Scientist: The target is the general stress protein FMN-binding split barrel domain-containing protein, with this sequence: MHLKEKIATIIQGQRTGVLSTVRNDKPHSAFMMFFHEDFVLYVATDRNSKKITDIKKNSNVHVLLGREGKKLDEDYIEVEGIASIEEDQTLKNKFWTNSLKRWLLGAEDPNYVLIKINPDTIYYIDSAGTTEPEFLRL

The starting design is a 70-residue minibinder: SIGGYTLVYELHGVDENDNDVKFGLLALEELAKDMAEDPDYTEFYPEVEDYYFEAFKDGDKIIVRITLKQ

Computed backbone of the complex, before any changes:
């Protein structure tokens, strides 16, 4: 299977991952549920979150996806990219899921925003872990 | 007692009122649902009917347990 197809399989099959941002020159990481269009990743969150503040100051982010620890032989990806705040209502409606009602009132909640992550480089790490990672530059 | 598969996460130095923590816990609960529906697990554990998700504060950390129920 070609590298691009392997990366797409991870993105299409895995929703839970780790988003890392820069805060006061240090990394800060949190689990997030990821949505996507092609290789562009999205995270639904509250506009008042610390990660929104981080991204406004420094748009460089890292995503770890496919390495949640649910089994031993997990291929995974690391994404280096540029984040921005996406407020388009059509996209917010597209990615809205009822699980978000735990923290947001609905798809039209004024606090509901998307973090849009445009990848620069995506690294694919196979389960063997000793081979040099393959990467796709975008 | 539960026969099955349990994952435990420890989130250190976190505040449960932090929005990044709140959405992280939501993401981990969605992972539990995904695992309960995953054919890799349901084929090996045919009695699995659902999942058990718990999250609680223990000092300055949050403990998350995901258990596939039979």
């Amino acid at each position: 299977m070609h590298l691009k197809e392997k990366i797409a399989t991870i993105i299409q099959g895995q929703r839970t991952g780790v988003l890392s941002t820069v805060r006061n020159d240090k990394p800060h990481s949190a689990f997030m549920m990821f949505f996507h269009e092609d290789f562009v990743l999205y995270v639904a969150t509250d506009r008042n979150s610390k990660k929104i503040t981080d991204i406004k100051k420094n748009s460089n982010v890292h995503v770890l996806l496919g390495r949640e620890g649910k089994k031993l032989d997990e291929d995974y990806i690391e994404v280096e990219g540029i984040a921005s705040i996406e407020e388009d209502q059509t996209l917010k409606n597209k990615f809205w899921t009822n699980s978000l009602k735990r923290w947001l009132l609905g798809a039209e909640d004024p606090n509901y925003v998307l973090i849009k992550i445009n990848p620069d480089t995506i690294y694919y790490i196979d389960s063997a872990g000793t081979t040099e990672p393959e990467f796709l530059r975008l | 007692s539960i026969g099955g598969y349990t994952l435990v996460y420890e989130l250190h130095g976190v505040d449960e009122n932090d929005n990044d923590v709140k959405f992280g816990l939501l993401a981990l609960e969605e992972l539990a649902k995904d695992m309960a529906e995953d054919p890799d697990y349901t084929e090996f554990y045919p009695e699995v009917e659902d999942y058990y998700f718990e999250a609680f504060k223990d000092g300055d950390k949050i403990i998350v347990r995901i258990t596939l129920k039979q």

How does it sit?

Colleague: The structures are modelled, so every effect on binding is an estimate, untested by experiment. The binder's first helix makes most of the contact. Its F23 and L26 lie against target L100 and W103, while its A27 and L28 cover the target strand from F31 to M33. Around them, binder D18, D20, E29, E30 and D34 form salt bridges with target lysines and arginines.

Scientist: That is our parent sequence, then. Binder L26 rests against target S99, L100 and W103. What does L26A do?

Colleague: It is predicted to diminish binding. Alanine only grazes target S99 and W103, and is probably too short to cover this largely hydrophobic patch.

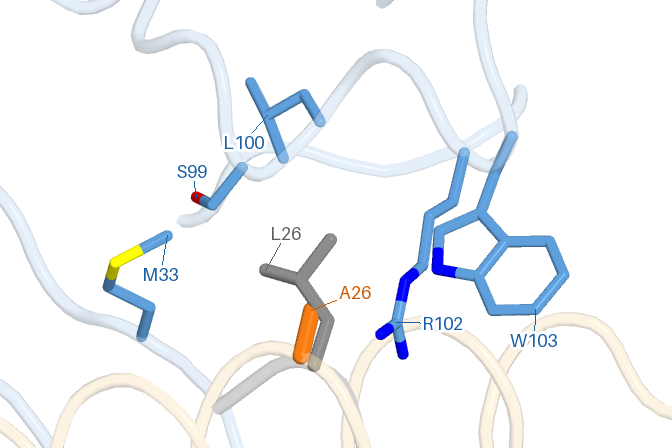
L26A near target S99, L100 and W103, with the old side chain gray, the new one orange and target residues blue. Throughout, dashed lines are the polar contacts of just the one model drawn; the text follows the consensus of the predictions, so the two can differ.

Scientist: What about F23W with L31I? Binder F23 touches target A44, T45, D46, L100, W103 and L104, and binder L31 touches target T16 and E68.

Colleague: The modelled interaction gets weaker. Tryptophan adds target M32 and hydrogen bonds to T45 and D46, while isoleucine adds target K70. Binder L7, D18 and N19 lose contacts, however. The larger ring may disturb the fit, but neither substitution is isolated.

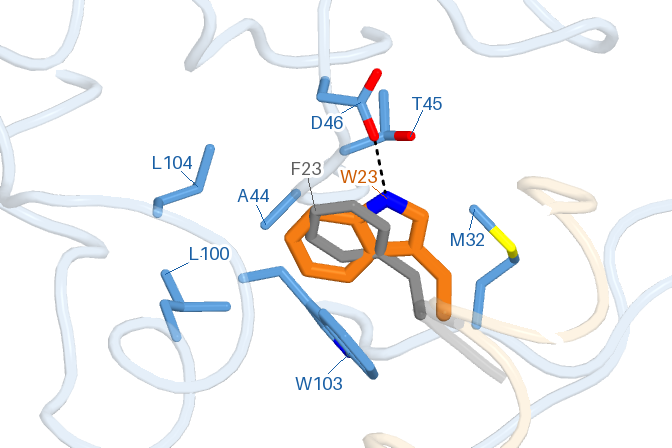
F23W among target M32, T45, D46 and W103.

Scientist: Binder F23 and L26 both touch target L100 and W103. How does a candidate with F23M and L26Q fare?

Colleague: It is predicted to diminish binding sharply, and no reliable placement of the binder emerges. Losing a ring while making its neighbor polar plausibly undermines the hydrophobic patch, though there are no contacts to check this against.

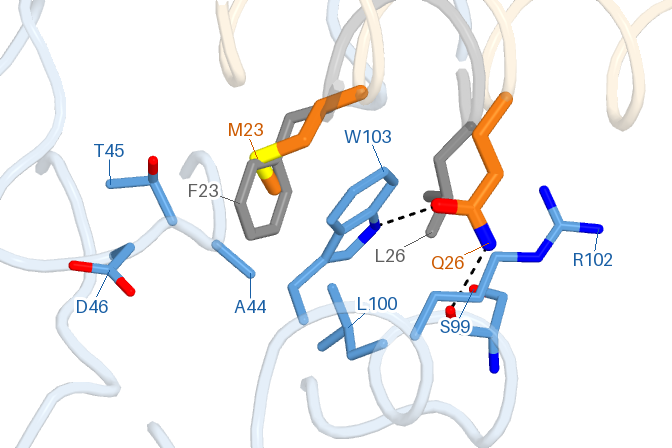
F23M and L26Q with target T45, D46, L100 and W103.

Scientist: Suppose F23V replaces that same ring, together with E30K. Binder E30 touches target M33 and forms a salt bridge with R15.

Colleague: The modelled interaction gets much weaker, again without a trustworthy pose. Lysine could repel target R15, and valine is small and poorly suited to helices, but their effects cannot be separated.

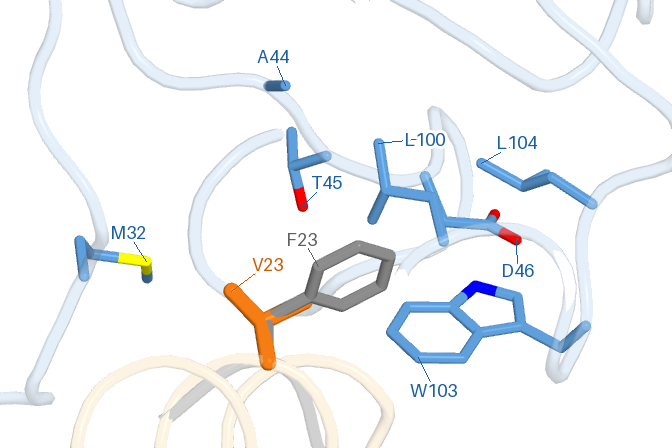
F23V with target A44, T45, L100 and W103.

Scientist: And F23Y alone, where the binder's ring lies between target D46 and W103?

Colleague: That substitution is predicted to diminish binding. Tyrosine hydrogen bonds to target D46 but leaves A44. Binder D20 also loses target M32, and binder K22 loses its backbone hydrogen bond to target W103. In this pose, accommodating the hydroxyl seems to cost more than it returns.

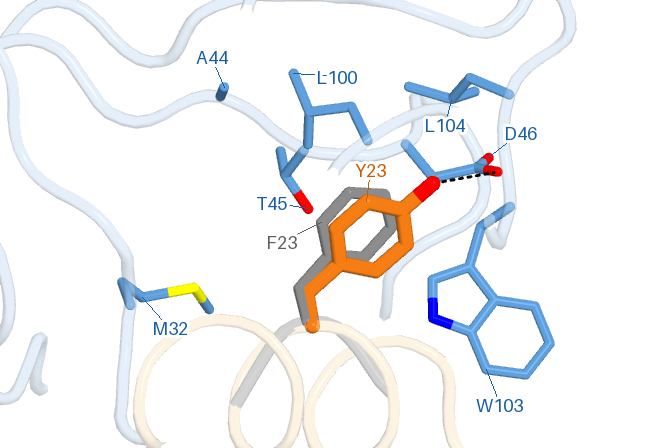
F23Y beside target A44, D46 and W103.

Scientist: Binder P46, in the second strand, has no consistent target contact. What happens with P46L?

Colleague: It is predicted to boost binding greatly, and this candidate becomes the parent sequence. Leucine meets target F31 and the pose shifts. Binder Y9 trades target F31 and E68 for a hydrogen bond to R102, binder E29 gains one to target S99, and binder L7 leaves target K70. The benefit may come from covering the aromatic ring, from removing a proline that suits strands poorly, or from both.

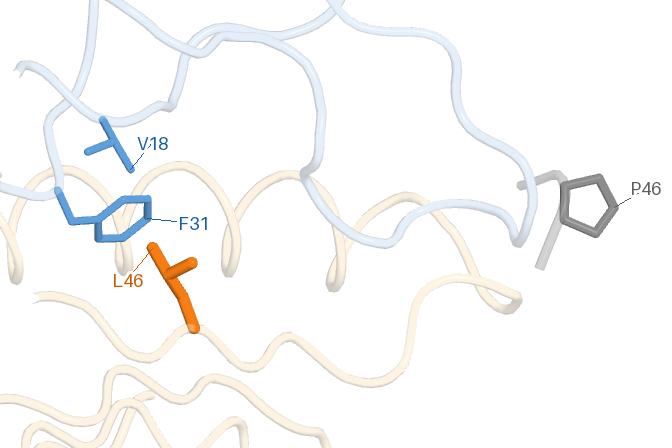
P46L near target V18 and F31, with the old binder laid onto the new pose.

Scientist: Now binder K22 lies against target W103, and binder F53 against target F31. What of K22I with F53L?

Colleague: The modelled interaction gets far weaker. Both new residues keep those partners, but binder A27 loses target T16 and M33, and binder E29 loses its bond to target S99. Despite gains at binder L31 and L46, the helix may sit less well. The contacts do not explain the size of the drop.

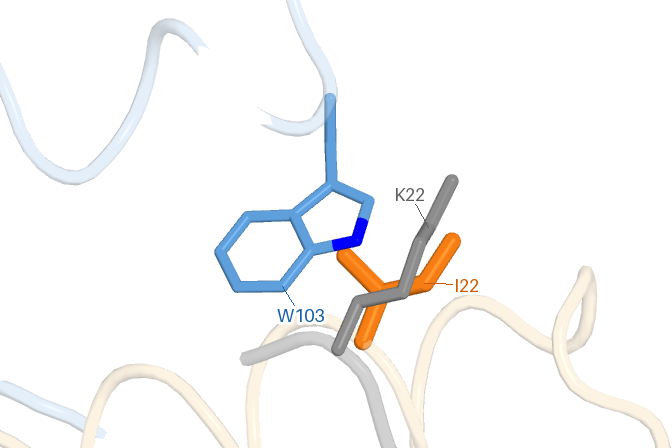
K22I beside target W103.

Scientist: And if F53L comes with L26I? Binder L26 currently touches target M33, L100 and W103.

Colleague: Predicted binding is about the same, so the parent sequence stays. Isoleucine keeps target L100 and W103 and exchanges M33 for S99, while binder L53 still meets target F31. This points toward K22I as the previous problem, without proving it. The same binder A27 and E29 contacts vanish here, so their loss alone cannot explain that drop.

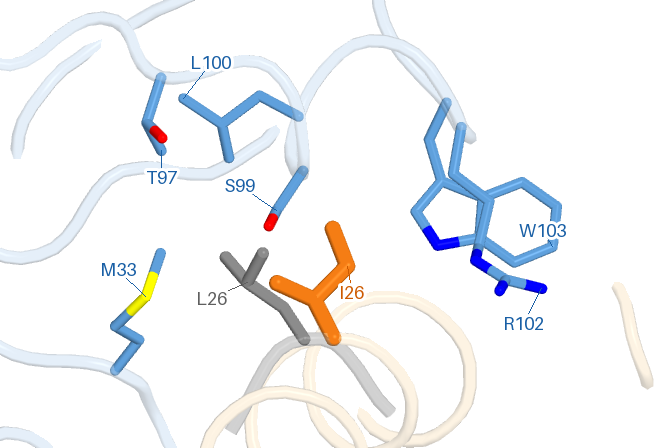
L26I among target M33, S99, L100 and W103.

Scientist: Consider N19E with E30A. Binder N19 touches target S49, while binder E30 touches target M33 and pairs with R15.

Colleague: Together they are predicted to boost binding, and both enter the parent sequence. Binder E19 forms a salt bridge with target R23 and hydrogen bonds to the backbone of K50 and K51. Binder A30 gives up the salt bridge but hydrogen bonds to target R15 through its own backbone. Binder G24 gains a backbone bond with target F31, while binder F23 moves from target A44, D46 and L100 toward K51. Glutamate's reach and charge appear to suit this basic site, though neither substitution is tested alone.

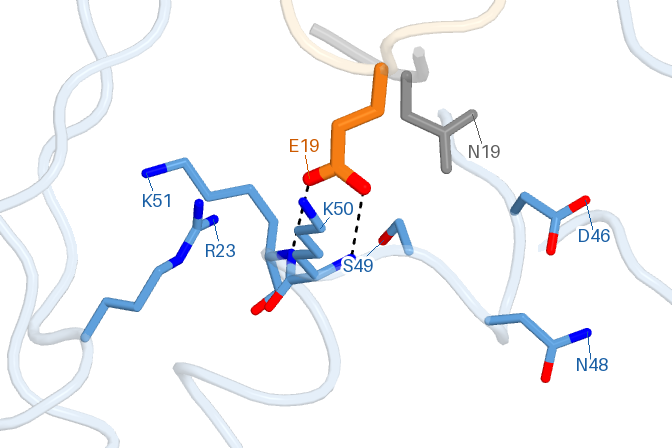
N19E near target R23, S49, K50 and K51.

Scientist: Binder K33 only brushes target R15. What does K33N do?

Colleague: The modelled interaction is essentially unchanged, and the substitution is not kept. Asparagine also just skims target R15, suggesting a peripheral position.

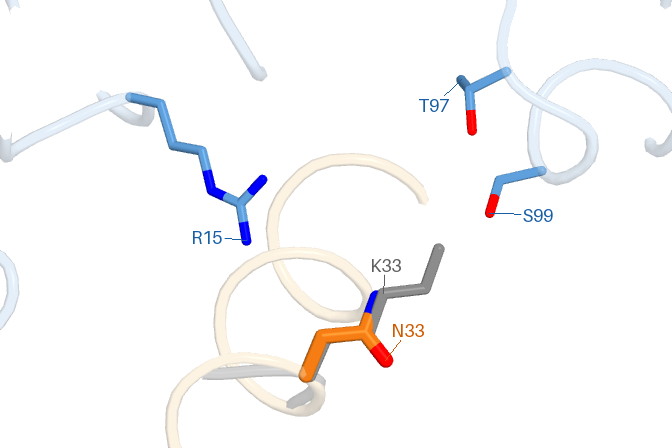
K33N with target R15, T97 and S99.

Scientist: How about F53M, where the binder's third strand meets target F31?

Colleague: Predicted binding holds steady, and binder F53 stays. Methionine maintains the contact, so a hydrophobic side chain without a ring seems sufficient.

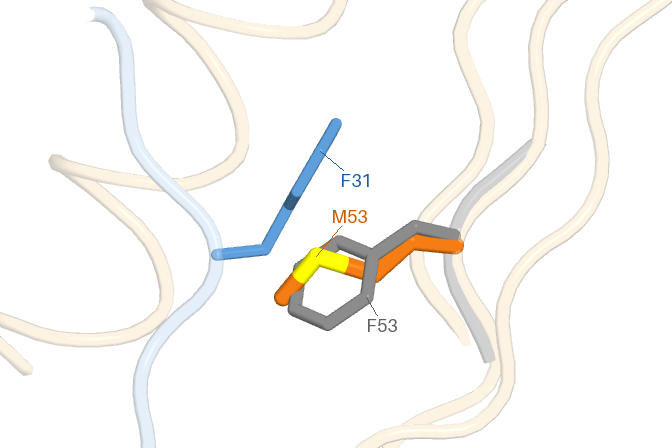
F53M beside target F31.

Scientist: Take E19I with A30E. Binder E19 engages target R23 and S49 through K51, and binder A30 sits against target R15 and M33.

Colleague: This pair is predicted to diminish binding. Binder E30 recovers the salt bridge with target R15. Isoleucine touches target D46, N48 and S49, but its side chain cannot make glutamate's salt bridge or hydrogen bonds, which is the likely cost.

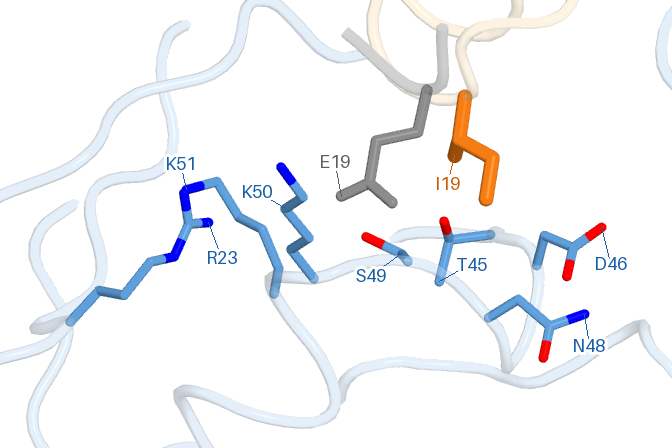
E19I near target R23, D46, N48 and S49.

Scientist: What if that same A30E accompanies K22R? Binder K22 rests on target W103.

Colleague: There is little change in the modelled interaction, and neither is carried forward. Arginine keeps target W103, and glutamate again pairs with target R15. Since A30E is tolerated here, binder E19 probably accounts for the earlier gain, and its removal for the last decline.

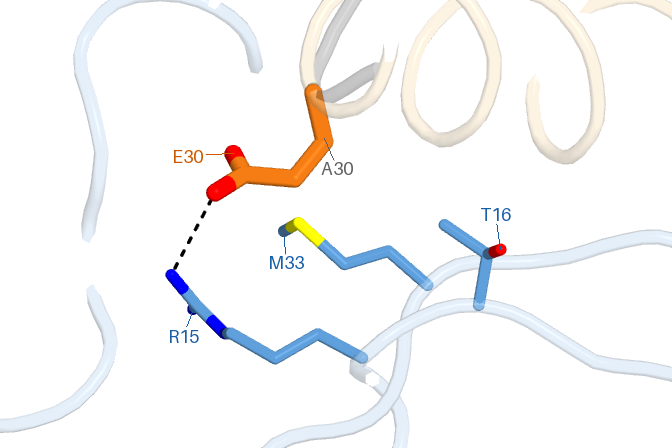
A30E near target R15, T16 and M33.

Scientist: What about Y9K with E49A? Binder Y9 now grazes target R102, while binder E49 touches target H28 and S29, hydrogen bonding to the latter's backbone.

Colleague: Predicted binding stays level, and the parent sequence stands. Lysine puts a positive charge near target R102, alanine scarcely reaches target S29, and binder V48 gains target V18. Either these edge contacts matter little or the new packing compensates.

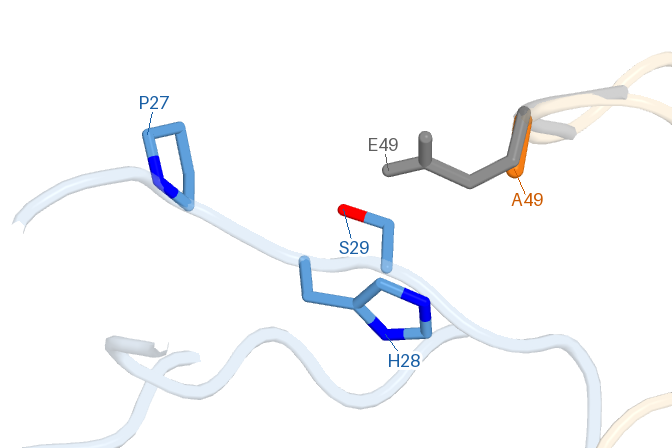
E49A beside target P27, H28 and S29.

Scientist: And F23A with L25M? Binder F23 now contacts target M32, T45 and K51, and binder L25 contacts target W103.

Colleague: The modelled interaction is about as strong as before, and neither is adopted. Both new residues make only faint contact, while binder E19 and D20 gain salt bridges with target K51. These may offset the loss, and the ring may matter less now that it has left its original site.

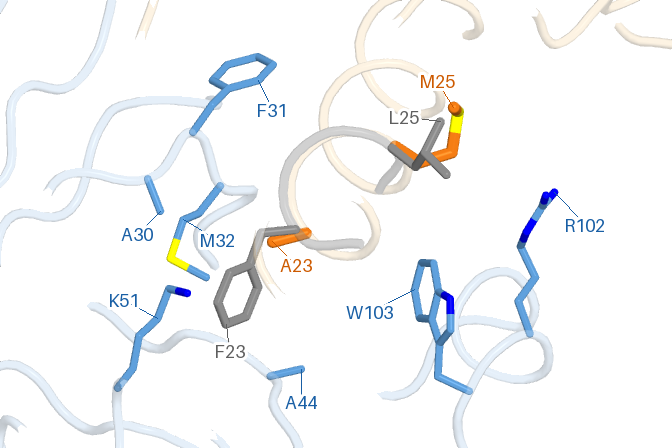
F23A and L25M with target F31, M32, K51 and W103.

Scientist: What does K22S do, given that the binder's lysine leans on target W103?

Colleague: It leaves predicted binding much the same and is not retained. Serine still touches target W103 and adds a hydrogen bond to it, so a long, positive side chain seems unnecessary. If isoleucine is harmful here, its branched, nonpolar shape may be why.

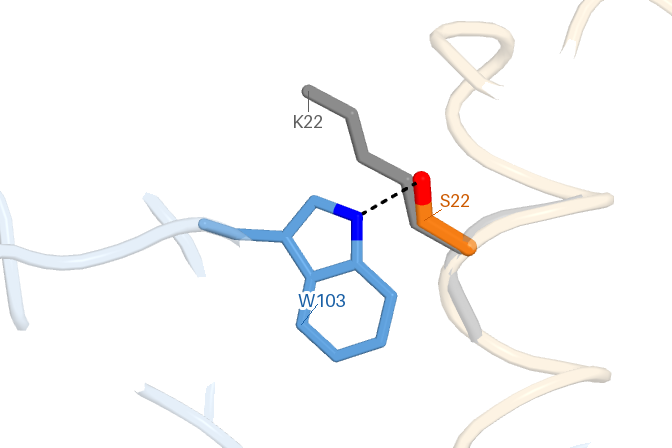
K22S beside target W103.

Scientist: Which design comes out best overall?

Colleague: The one carrying N19E, E30A and P46L, which is predicted to bind far more strongly than the start, with a confidently modelled interface: SIGGYTLVYELHGVDENDEDVKFGLLALEALAKDMAEDPDYTEFYLEVEDYYFEAFKDGDKIIVRITLKQ

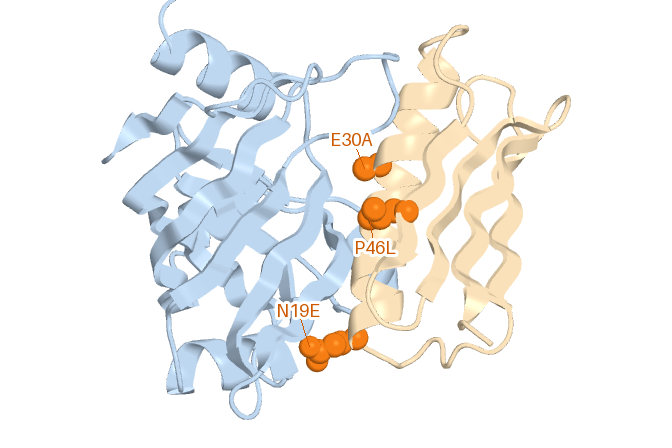
The final complex, with the target pale blue, the binder pale orange and the side chains of N19E, E30A and P46L as orange spheres.

Scientist: So what does this target want from a binder?

Colleague: The predictions favor hydrophobic cover over two aromatic residues. Target F31 is surrounded by binder A27, L28, F44, L46 and F53, with methionine also acceptable at 53. Target W103 is covered by binder K22, L25 and L26, and position 26 appears to need the bulk of leucine or isoleucine.

They also favor glutamate at binder 19, reaching target R23 and the K50 and K51 backbone. Binder E29 and D34 complement target R102 and R15, whereas binder 30 can be alanine or glutamate. Binder positions 9, 33 and 49 tolerate the substitutions tried.

The predictions argue against proline at binder 46 and alanine at 26. Less certainly, because they come in pairs, they disfavor isoleucine at 19 or 22, glutamine at 26 and lysine at 30. At binder 23, phenylalanine is preferred in the starting pose even over rings that add hydrogen bonds, yet alanine is tolerated alongside L25M later, so that side chain has to be judged in the pose it occupies.